Interviewer: A phenylalanine, flanked by leucine and isoleucine, lies on a helix of our target, BUD31 homolog 3 from flowering plants. A helical minibinder rests against it.

The target reads: MPKIKTSGVKYPDGWELIEPTLSELHSKMREAENDPHDGRRKCEALWPIFKINHQRSRYLYDLYYNRKEISQELYEFCLDQGHADRNLIAKWKKQGYERLCCLRCIQTRDHNFATTCVCRVPKHLREEQVIECVHCGCKGCASGD

The starting binder reads: GGEHEELDKELKEQLDYLIEEAKEEGHENVEEYKDYLYDQANSLYNIFKNFKDSPEEAIAKVMQLILELIKSQ

Computed backbone of the complex, before any changes:
């Protein structure tokens, strides 16, 4: 839940244009937080939280870097208020990580191959043709997939 | 900014307590996957700590979600 109601904070120009989308994603995150079990497998119970964190972060990232539709001031305001995951966005700016699904996939202690989840292995280099990230359910997030 | 590399002290203390309570209540298998629970809790905390009203609120939500994972076993 972003902390937007800080006293004395003025909203940057353009906030009204993106606020409906951010509010929708906020509501989806609240639903995922409050009802993690919806008949899915146990490993999938928390996938929506990671998926929504990716979605809101990608929305802001694309608006600023790819579409150039928001100012730096509005972009930084959104990051400071917690509307997106600054650490995940930082990884997207690095070559090879442009589509990273979540930060857990590059956490070294979580993976048999030292540094990466199977969803990070390009399709042509892995034996498994159909995969699901155990953390968020993505079907592959290597660059070039 | 990669993974937040250290587990929050308060979060760890509450997780340790929760796991021991779960074992006492009959969830003895929790020991088999407790490392997964710590990693899950840390990841959730890193997501929530930036937009909950306080670190305490973020930890409380993480604890609720971890308990639900344990109960779903």
């Amino acid at each position: 839940m972003p902390k937007i109601k800080t006293s004395g904070v003025k909203y940057p120009d353009g906030w009204e244009l993106i606020e409906p989308t951010l509010s929708e994603l906020h509501s989806k995150m609240r639903e995922a937080e409050n009802d993690p079990h919806d008949g899915r497998r146990k490993c999938e119970a928390l996938w929506p939280i990671f998926k929504i964190n990716h979605q809101r972060s990608r929305y802001l990232y694309d608006l600023y870097y790819n579409r150039k539709e928001i100012s730096q001031e509005l972009y930084e305001f959104c990051l400071d208020q917690g509307h997106a995951d600054r650490n995940l966005i930082a990884k997207w700016k690095k070559q090879g990580y442009e589509r990273l699904c979540c930060l857990r996939c590059i956490q070294t202690r979580d993976h048999n191959f030292a540094t990466t989840c199977v969803c990070r292995v390009p399709k042509h280099l892995r034996e498994e043709q159909v995969i699901e990230c155990v953390h968020c359910g993505c079907k592959g997030c290597a660059s070039g997939d | 900014g990669g993974e937040h590399e250290e587990l929050d002290k308060e979060l760890k203390e509450q997780l340790d307590y929760l796991i021991e309570e779960a074992k006492e209540e009959g969830h003895e298998n929790v020991e088999e996957y407790k490392d997964y629970l710590y990693d899950q809790a840390n990841s959730l905390y890193n997501i929530f700590k930036n937009f909950k009203d306080s670190p305490e609120e973020a930890i409380a939500k993480v604890m609720q979600l971890i308990l639900e994972l344990i109960k779903s076993q």

Designer: All structures and outcomes here are computed predictions, and none is a measurement.

Interviewer: The binder's Phe51 touches the target's Met1, Pro2, Met29, Arg56 and Gly82. How does F51Y affect recognition?

Designer: Predicted recognition improves, so this becomes the parent sequence. Tyr51 lies against the target's His26 and Arg56 and hydrogen-bonds to Glu33. The added hydroxyl probably suits these polar surroundings.

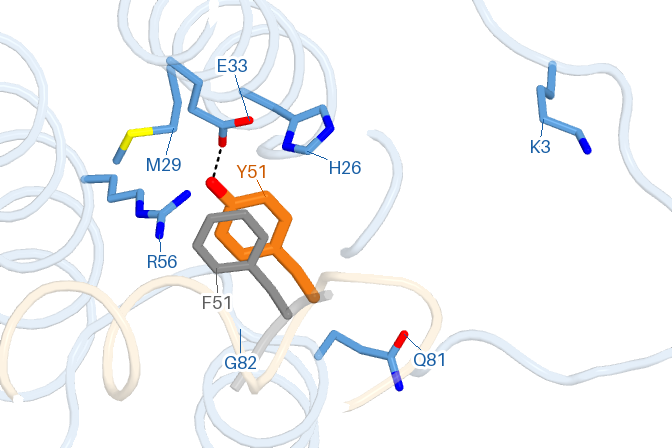
F51Y near the target's His26, Glu33 and Arg56, with the old side chain gray, the new orange and target residues blue. The close-ups each come from a single predicted structure, whose polar contacts are dashed; the discussion ignores those that don't recur across predictions.

Interviewer: Does F48Y+L65W hurt binding? Phe48 contacts the target's Glu33 and Ile49, and Leu65 its Pro36 and Leu46.

Designer: Yes, predicted binding suffers badly, and the parent sequence stays. No reliable pose emerges. Tryptophan may be too bulky, but either substitution could be responsible.

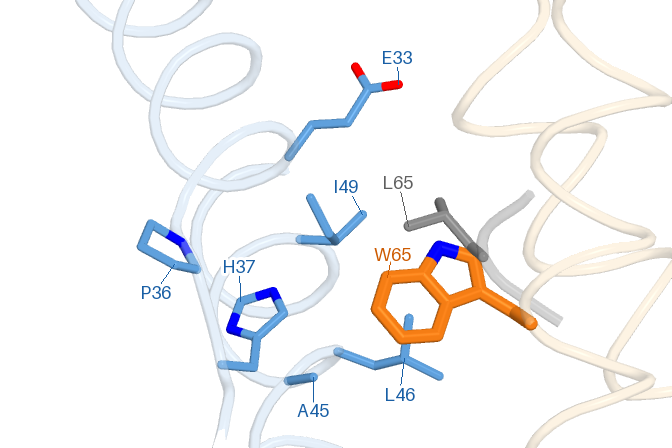
L65W near the target's Pro36, Leu46 and Ile49.

Interviewer: Y36R+L65F replaces that leucine and a tyrosine grazing the target's Arg104. Beneficial, detrimental or neutral?

Designer: Strongly detrimental in the prediction, with no dependable placement. A ring at 65 may again crowd the site, or the new arginine may repel the target's Arg104.

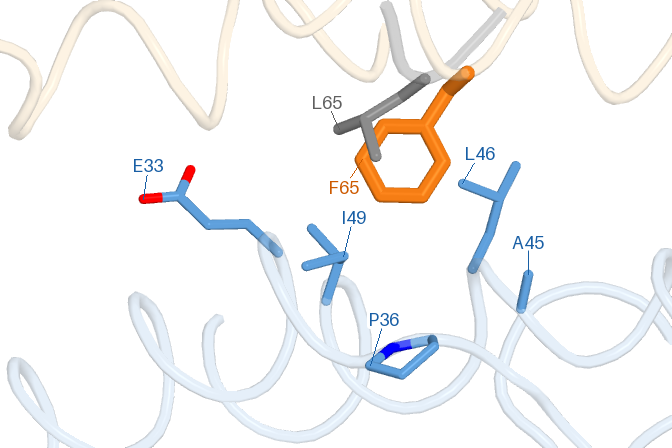
L65F near the target's Pro36 and Leu46.

Interviewer: Tyr51 meets the target's His26, Arg56 and Glu33, while Lys52 pairs with Glu33 near the like-charged Arg30. Will Y51P+K52Y bind worse?

Designer: Yes, worse as modelled. The binder shifts, with both new residues against the target's His83 and Tyr52 also against His26. Despite fresh contacts elsewhere, both links to Glu33 vanish, and proline may distort the helix.

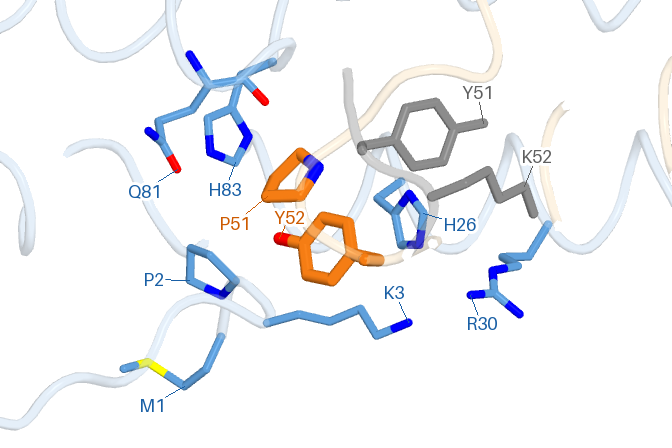
Y51P+K52Y near the target's His26 and His83.

Interviewer: Help me understand Y51H+K61E, which changes that tyrosine and a lysine touching the target's Glu33 and hydrogen-bonding to Asn34.

Designer: Predicted recognition suffers greatly, and the pose is uncertain. Glutamate could repel the target's Glu33, while histidine lacks tyrosine's reach.

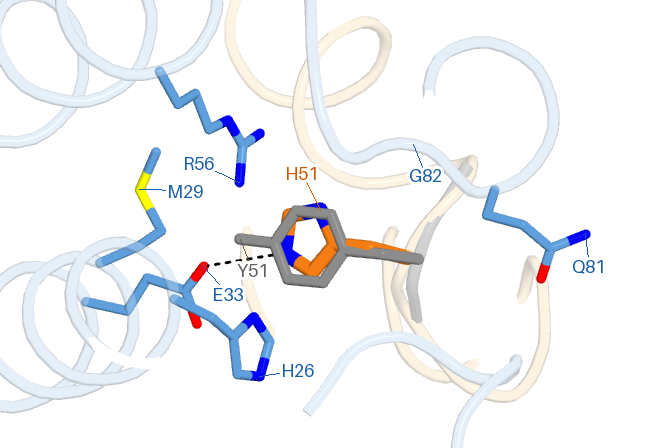
Y51H near the target's His26, Glu33 and Arg56.

Interviewer: Gln40 rests on the target's Leu46 and Phe50, and Glu68 brushes Pro36. Does Q40F+E68M hurt?

Designer: Yes, it hurts predicted binding. Phe40 meets the target's Phe50 and Met68 its Pro36, but the binder moves and Asp39 loses its salt bridge to the target's Arg109. Greasier contacts apparently don't compensate.

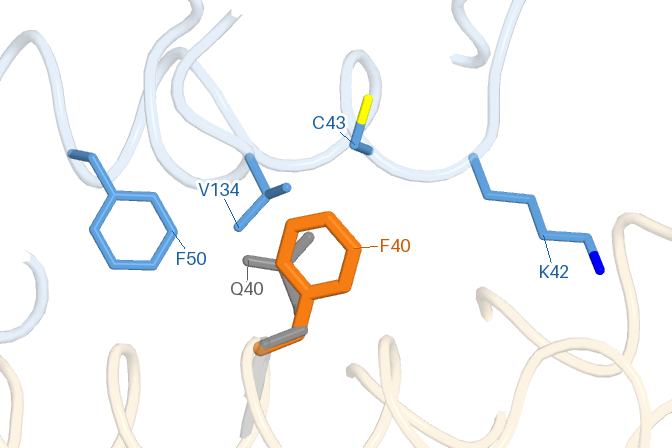
Q40F near the target's Phe50, with the old binder superimposed on the new pose.

Interviewer: Choose a label for H4Y+N42L+S43T. Only Ser43 steadily touches the target, at Phe50 and Arg104.

Designer: Detrimental, by prediction. Thr43 keeps those partners, the others still make no lasting contact, and Gln40 leaves the target's Phe50. The contacts don't clearly explain the decline.

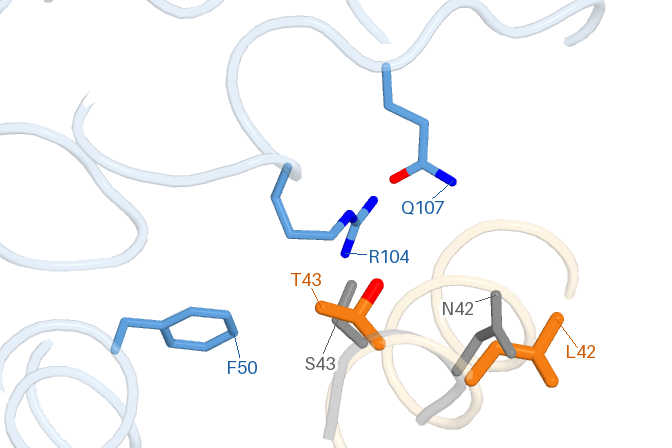
S43T and N42L, with the target's Phe50, Arg104 and Gln107.

Interviewer: Will K52L+L65M bind worse? Lys52 pairs with the target's Glu33, and Leu65 contacts Pro36 and Leu46.

Designer: Yes, it is expected to. Leu52 leans on the target's Arg30, and Met65 on Leu46 and Ile49. Losing the salt bridge is a plausible cost.

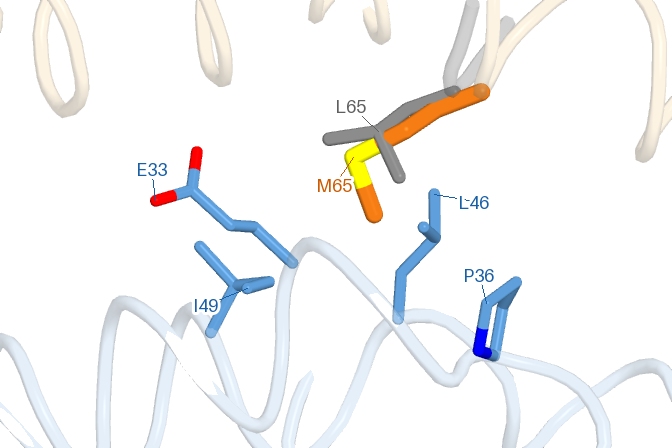
L65M near the target's Pro36, Leu46 and Ile49.

Interviewer: What does Q40N+S43T do to recognition? Both old residues touch the target's Phe50, Gln40 also Leu46, and Ser43 also Arg104.

Designer: Predicted recognition looks essentially the same, so the parent sequence remains the F51Y design. Asn40 retains only the target's Leu46, and Thr43 keeps serine's partners. These conservative substitutions seem tolerated together.

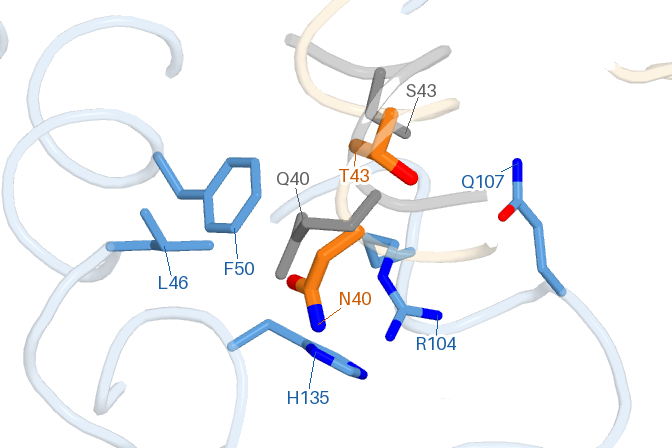
Q40N+S43T near the target's Leu46, Phe50 and Arg104.

Interviewer: Does D35Q+F48Y+K52N hurt? Asp35 skims the target's Arg109, Phe48 contacts Glu33 and Ile49, and Lys52 pairs with Glu33.

Designer: Yes, computed binding weakens. Gln35 touches the target's Arg109, but Asn52 hardly reaches anything. At the target's Glu33, Tyr48 takes over Tyr51's hydrogen bond and Lys61 takes over the salt bridge, perhaps a poor trade.

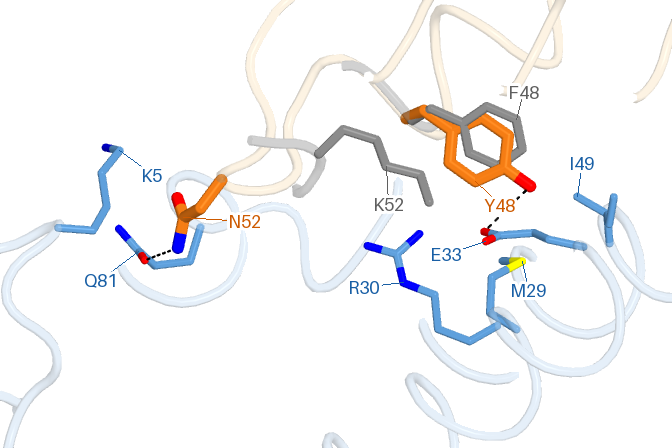
F48Y+K52N near the target's Glu33, Ile49 and Gln81.

Interviewer: How would you label Y36F+L65Q+S72A? Tyr36 grazes the target's Arg104, Leu65 contacts Pro36 and Leu46, and Ser72 touches Lys42, with a backbone hydrogen bond.

Designer: Severely detrimental, as predicted. Without a trustworthy pose, contacts cannot identify the cause.

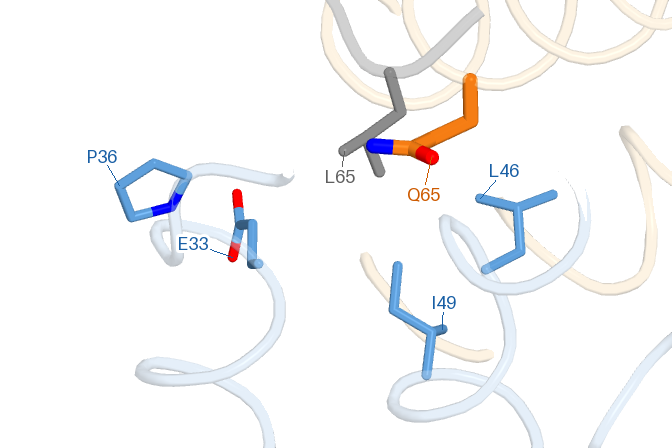
L65Q near the target's Glu33, Pro36 and Leu46.

Interviewer: Will L65Q+E68K bind worse? It replaces the same leucine and the glutamate brushing the target's Pro36.

Designer: No, better in the prediction, and it becomes the parent sequence. Gln65 hydrogen-bonds to the backbone of the target's Glu33, and Lys68 to that of Ala32 and Asp35. A helix ends there, where free carbonyls probably welcome donors. This seems to outweigh losing Tyr51's hydrogen bond and some contact with the target's Phe50. Glutamine at 65 evidently depends on its company.

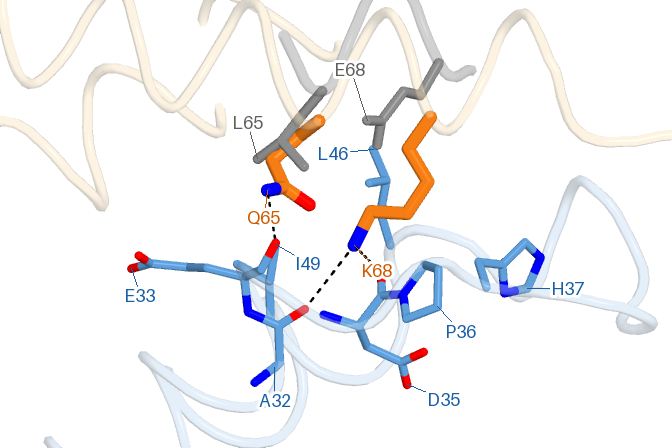
L65Q+E68K near the target's Ala32, Glu33 and Asp35.

Interviewer: Leu69 and Ser72 both make backbone hydrogen bonds with the target's Lys42, which Leu69 also lies against. How does L69V+S72A affect recognition?

Designer: Modelled recognition improves, and both are carried forward. Those bonds persist, Ala72 nestles against the target's Lys42, and Val69 adds Leu46. The binder's Tyr33 now hydrogen-bonds to the target's Lys42, and Gln40 to His135. Smaller side chains may allow closer seating.

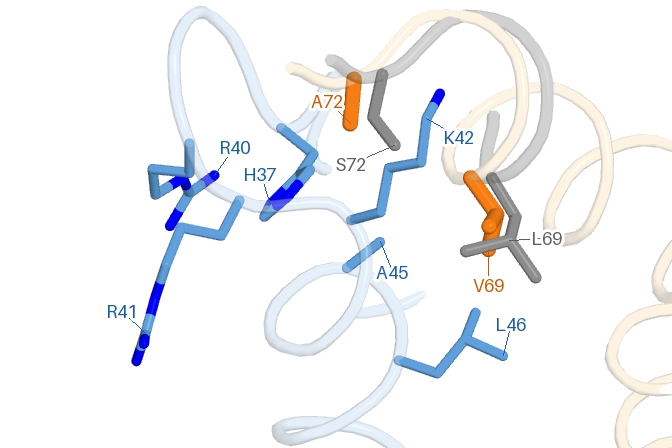
L69V+S72A near the target's Lys42 and Leu46.

Interviewer: Does D39M+Q40D+F48L hurt? Asp39 now pairs with the target's Arg104, Gln40 meets Leu46 and His135, and Phe48 contacts Glu33 and Ile49.

Designer: No, it helps predicted binding and becomes the parent sequence. The pose shifts, and Asp40 takes over the salt bridge to the target's Arg104. Met39 stretches along the target's Arg104, Gln107, Thr108 and Arg109, while Leu48 meets Met29 and Glu33, though Tyr33 releases Lys42. Moving the charge may free position 39 for broader packing, but no substitution earns credit alone.

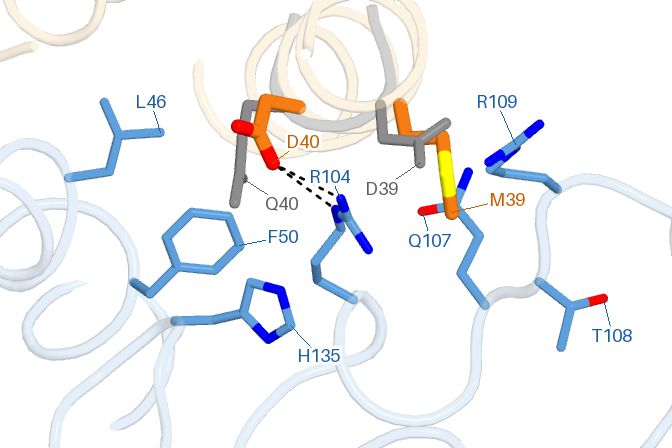
D39M+Q40D near the target's Arg104, Gln107, Thr108 and Arg109.

Interviewer: Which label fits Y33E+Y36E? Tyr33 has no stable partner, and Tyr36 skims the target's Arg104 and Arg109.

Designer: Neutral, as computed, so neither is kept. The binder's Glu33 pairs with the target's Lys42, and Glu36 with Arg104. Exposed salt bridges may only just repay the cost of displacing water.

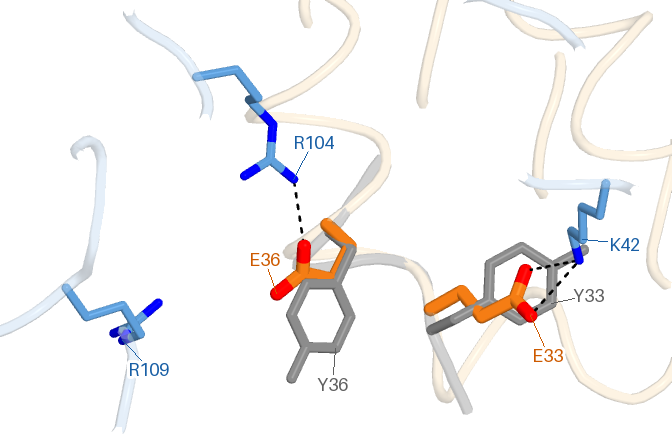
Y33E+Y36E near the target's Lys42, Arg104 and Arg109.

Interviewer: Will I47L+K68I bind worse? Ile47 sits against the target's Ile49, Phe50 and Asn53, and Lys68 bonds to the backbone of Ala32, Glu33 and Asp35.

Designer: Yes, far worse by prediction, with no convincing pose. Isoleucine's side chain cannot donate lysine's hydrogen bonds, and leucine's different branching may fit poorly.

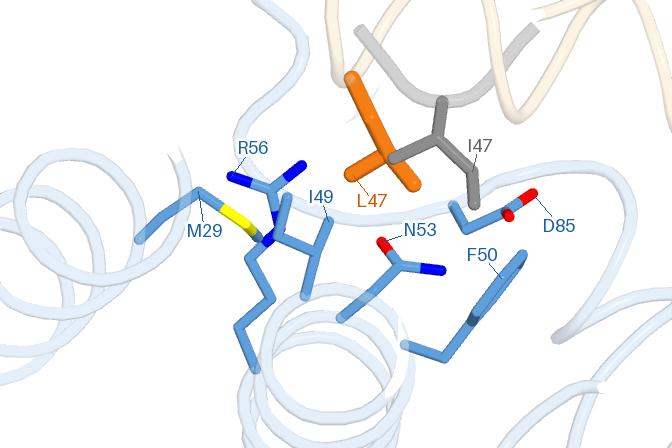
I47L near the target's Ile49, Phe50 and Asn53.

Interviewer: What about recognition with L44T+Y51L+K61V? Leu44 covers the target's Leu46, Ile49 and Phe50, Tyr51 meets His26, Met29 and Arg56, and Lys61 grazes Glu33 and Asn34.

Designer: Predicted recognition falls sharply, leaving no credible pose. Shrinking the central leucine and removing the ring could both cost packing.

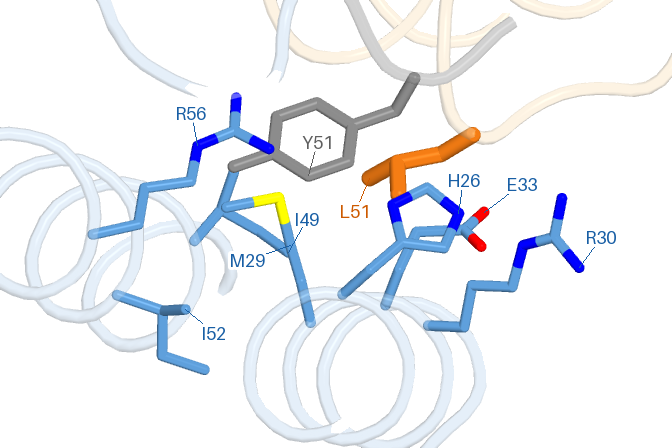
Y51L near the target's His26, Met29 and Arg56.

Interviewer: Which design comes out best?

Designer: The one carrying D39M+Q40D+F48L+F51Y+L65Q+E68K+L69V+S72A. Its predicted binding far exceeds the starting binder's, with a confidently modelled interface.

Its sequence is: GGEHEELDKELKEQLDYLIEEAKEEGHENVEEYKDYLYMDANSLYNILKNYKDSPEEAIAKVMQQILKVIKAQ

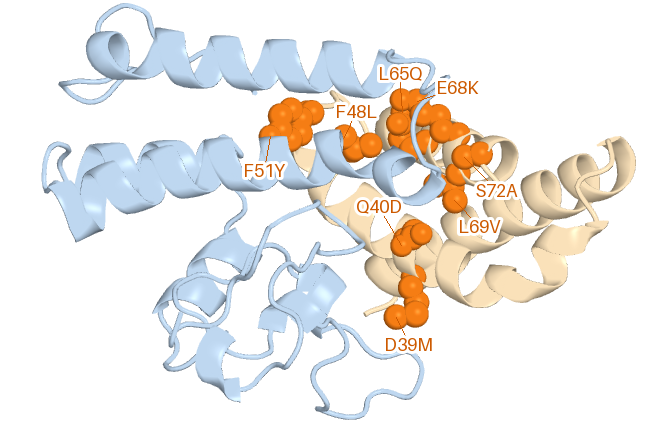
The final complex, with the target pale blue, the binder pale orange and substituted side chains as orange spheres.

Interviewer: What does this target want from a binder?

Designer: The predictions favor a hydrophobic center, with Leu44 and Ile47 against the target's Ile49 and Phe50, and Leu48 against Met29. Tyr51, the only substitution tested alone, suits the edge formed by the target's His26 and Arg56, while Lys52 pairs with its Glu33.

On one flank, they favor acidic Asp35 and Asp40 facing the target's Arg109 and Arg104, with flexible Met39 alongside. On the other, they favor the donors Gln65 and Lys68 at the target's backbone around Glu33, and compact Val69 and Ala72 by its Leu46 and Lys42.

They discourage aromatics at 65, replacing Tyr51 or Lys52, and stripping the donor from 68, though each warning comes from combined substitutions. Extra peripheral salt bridges bring no predicted gain.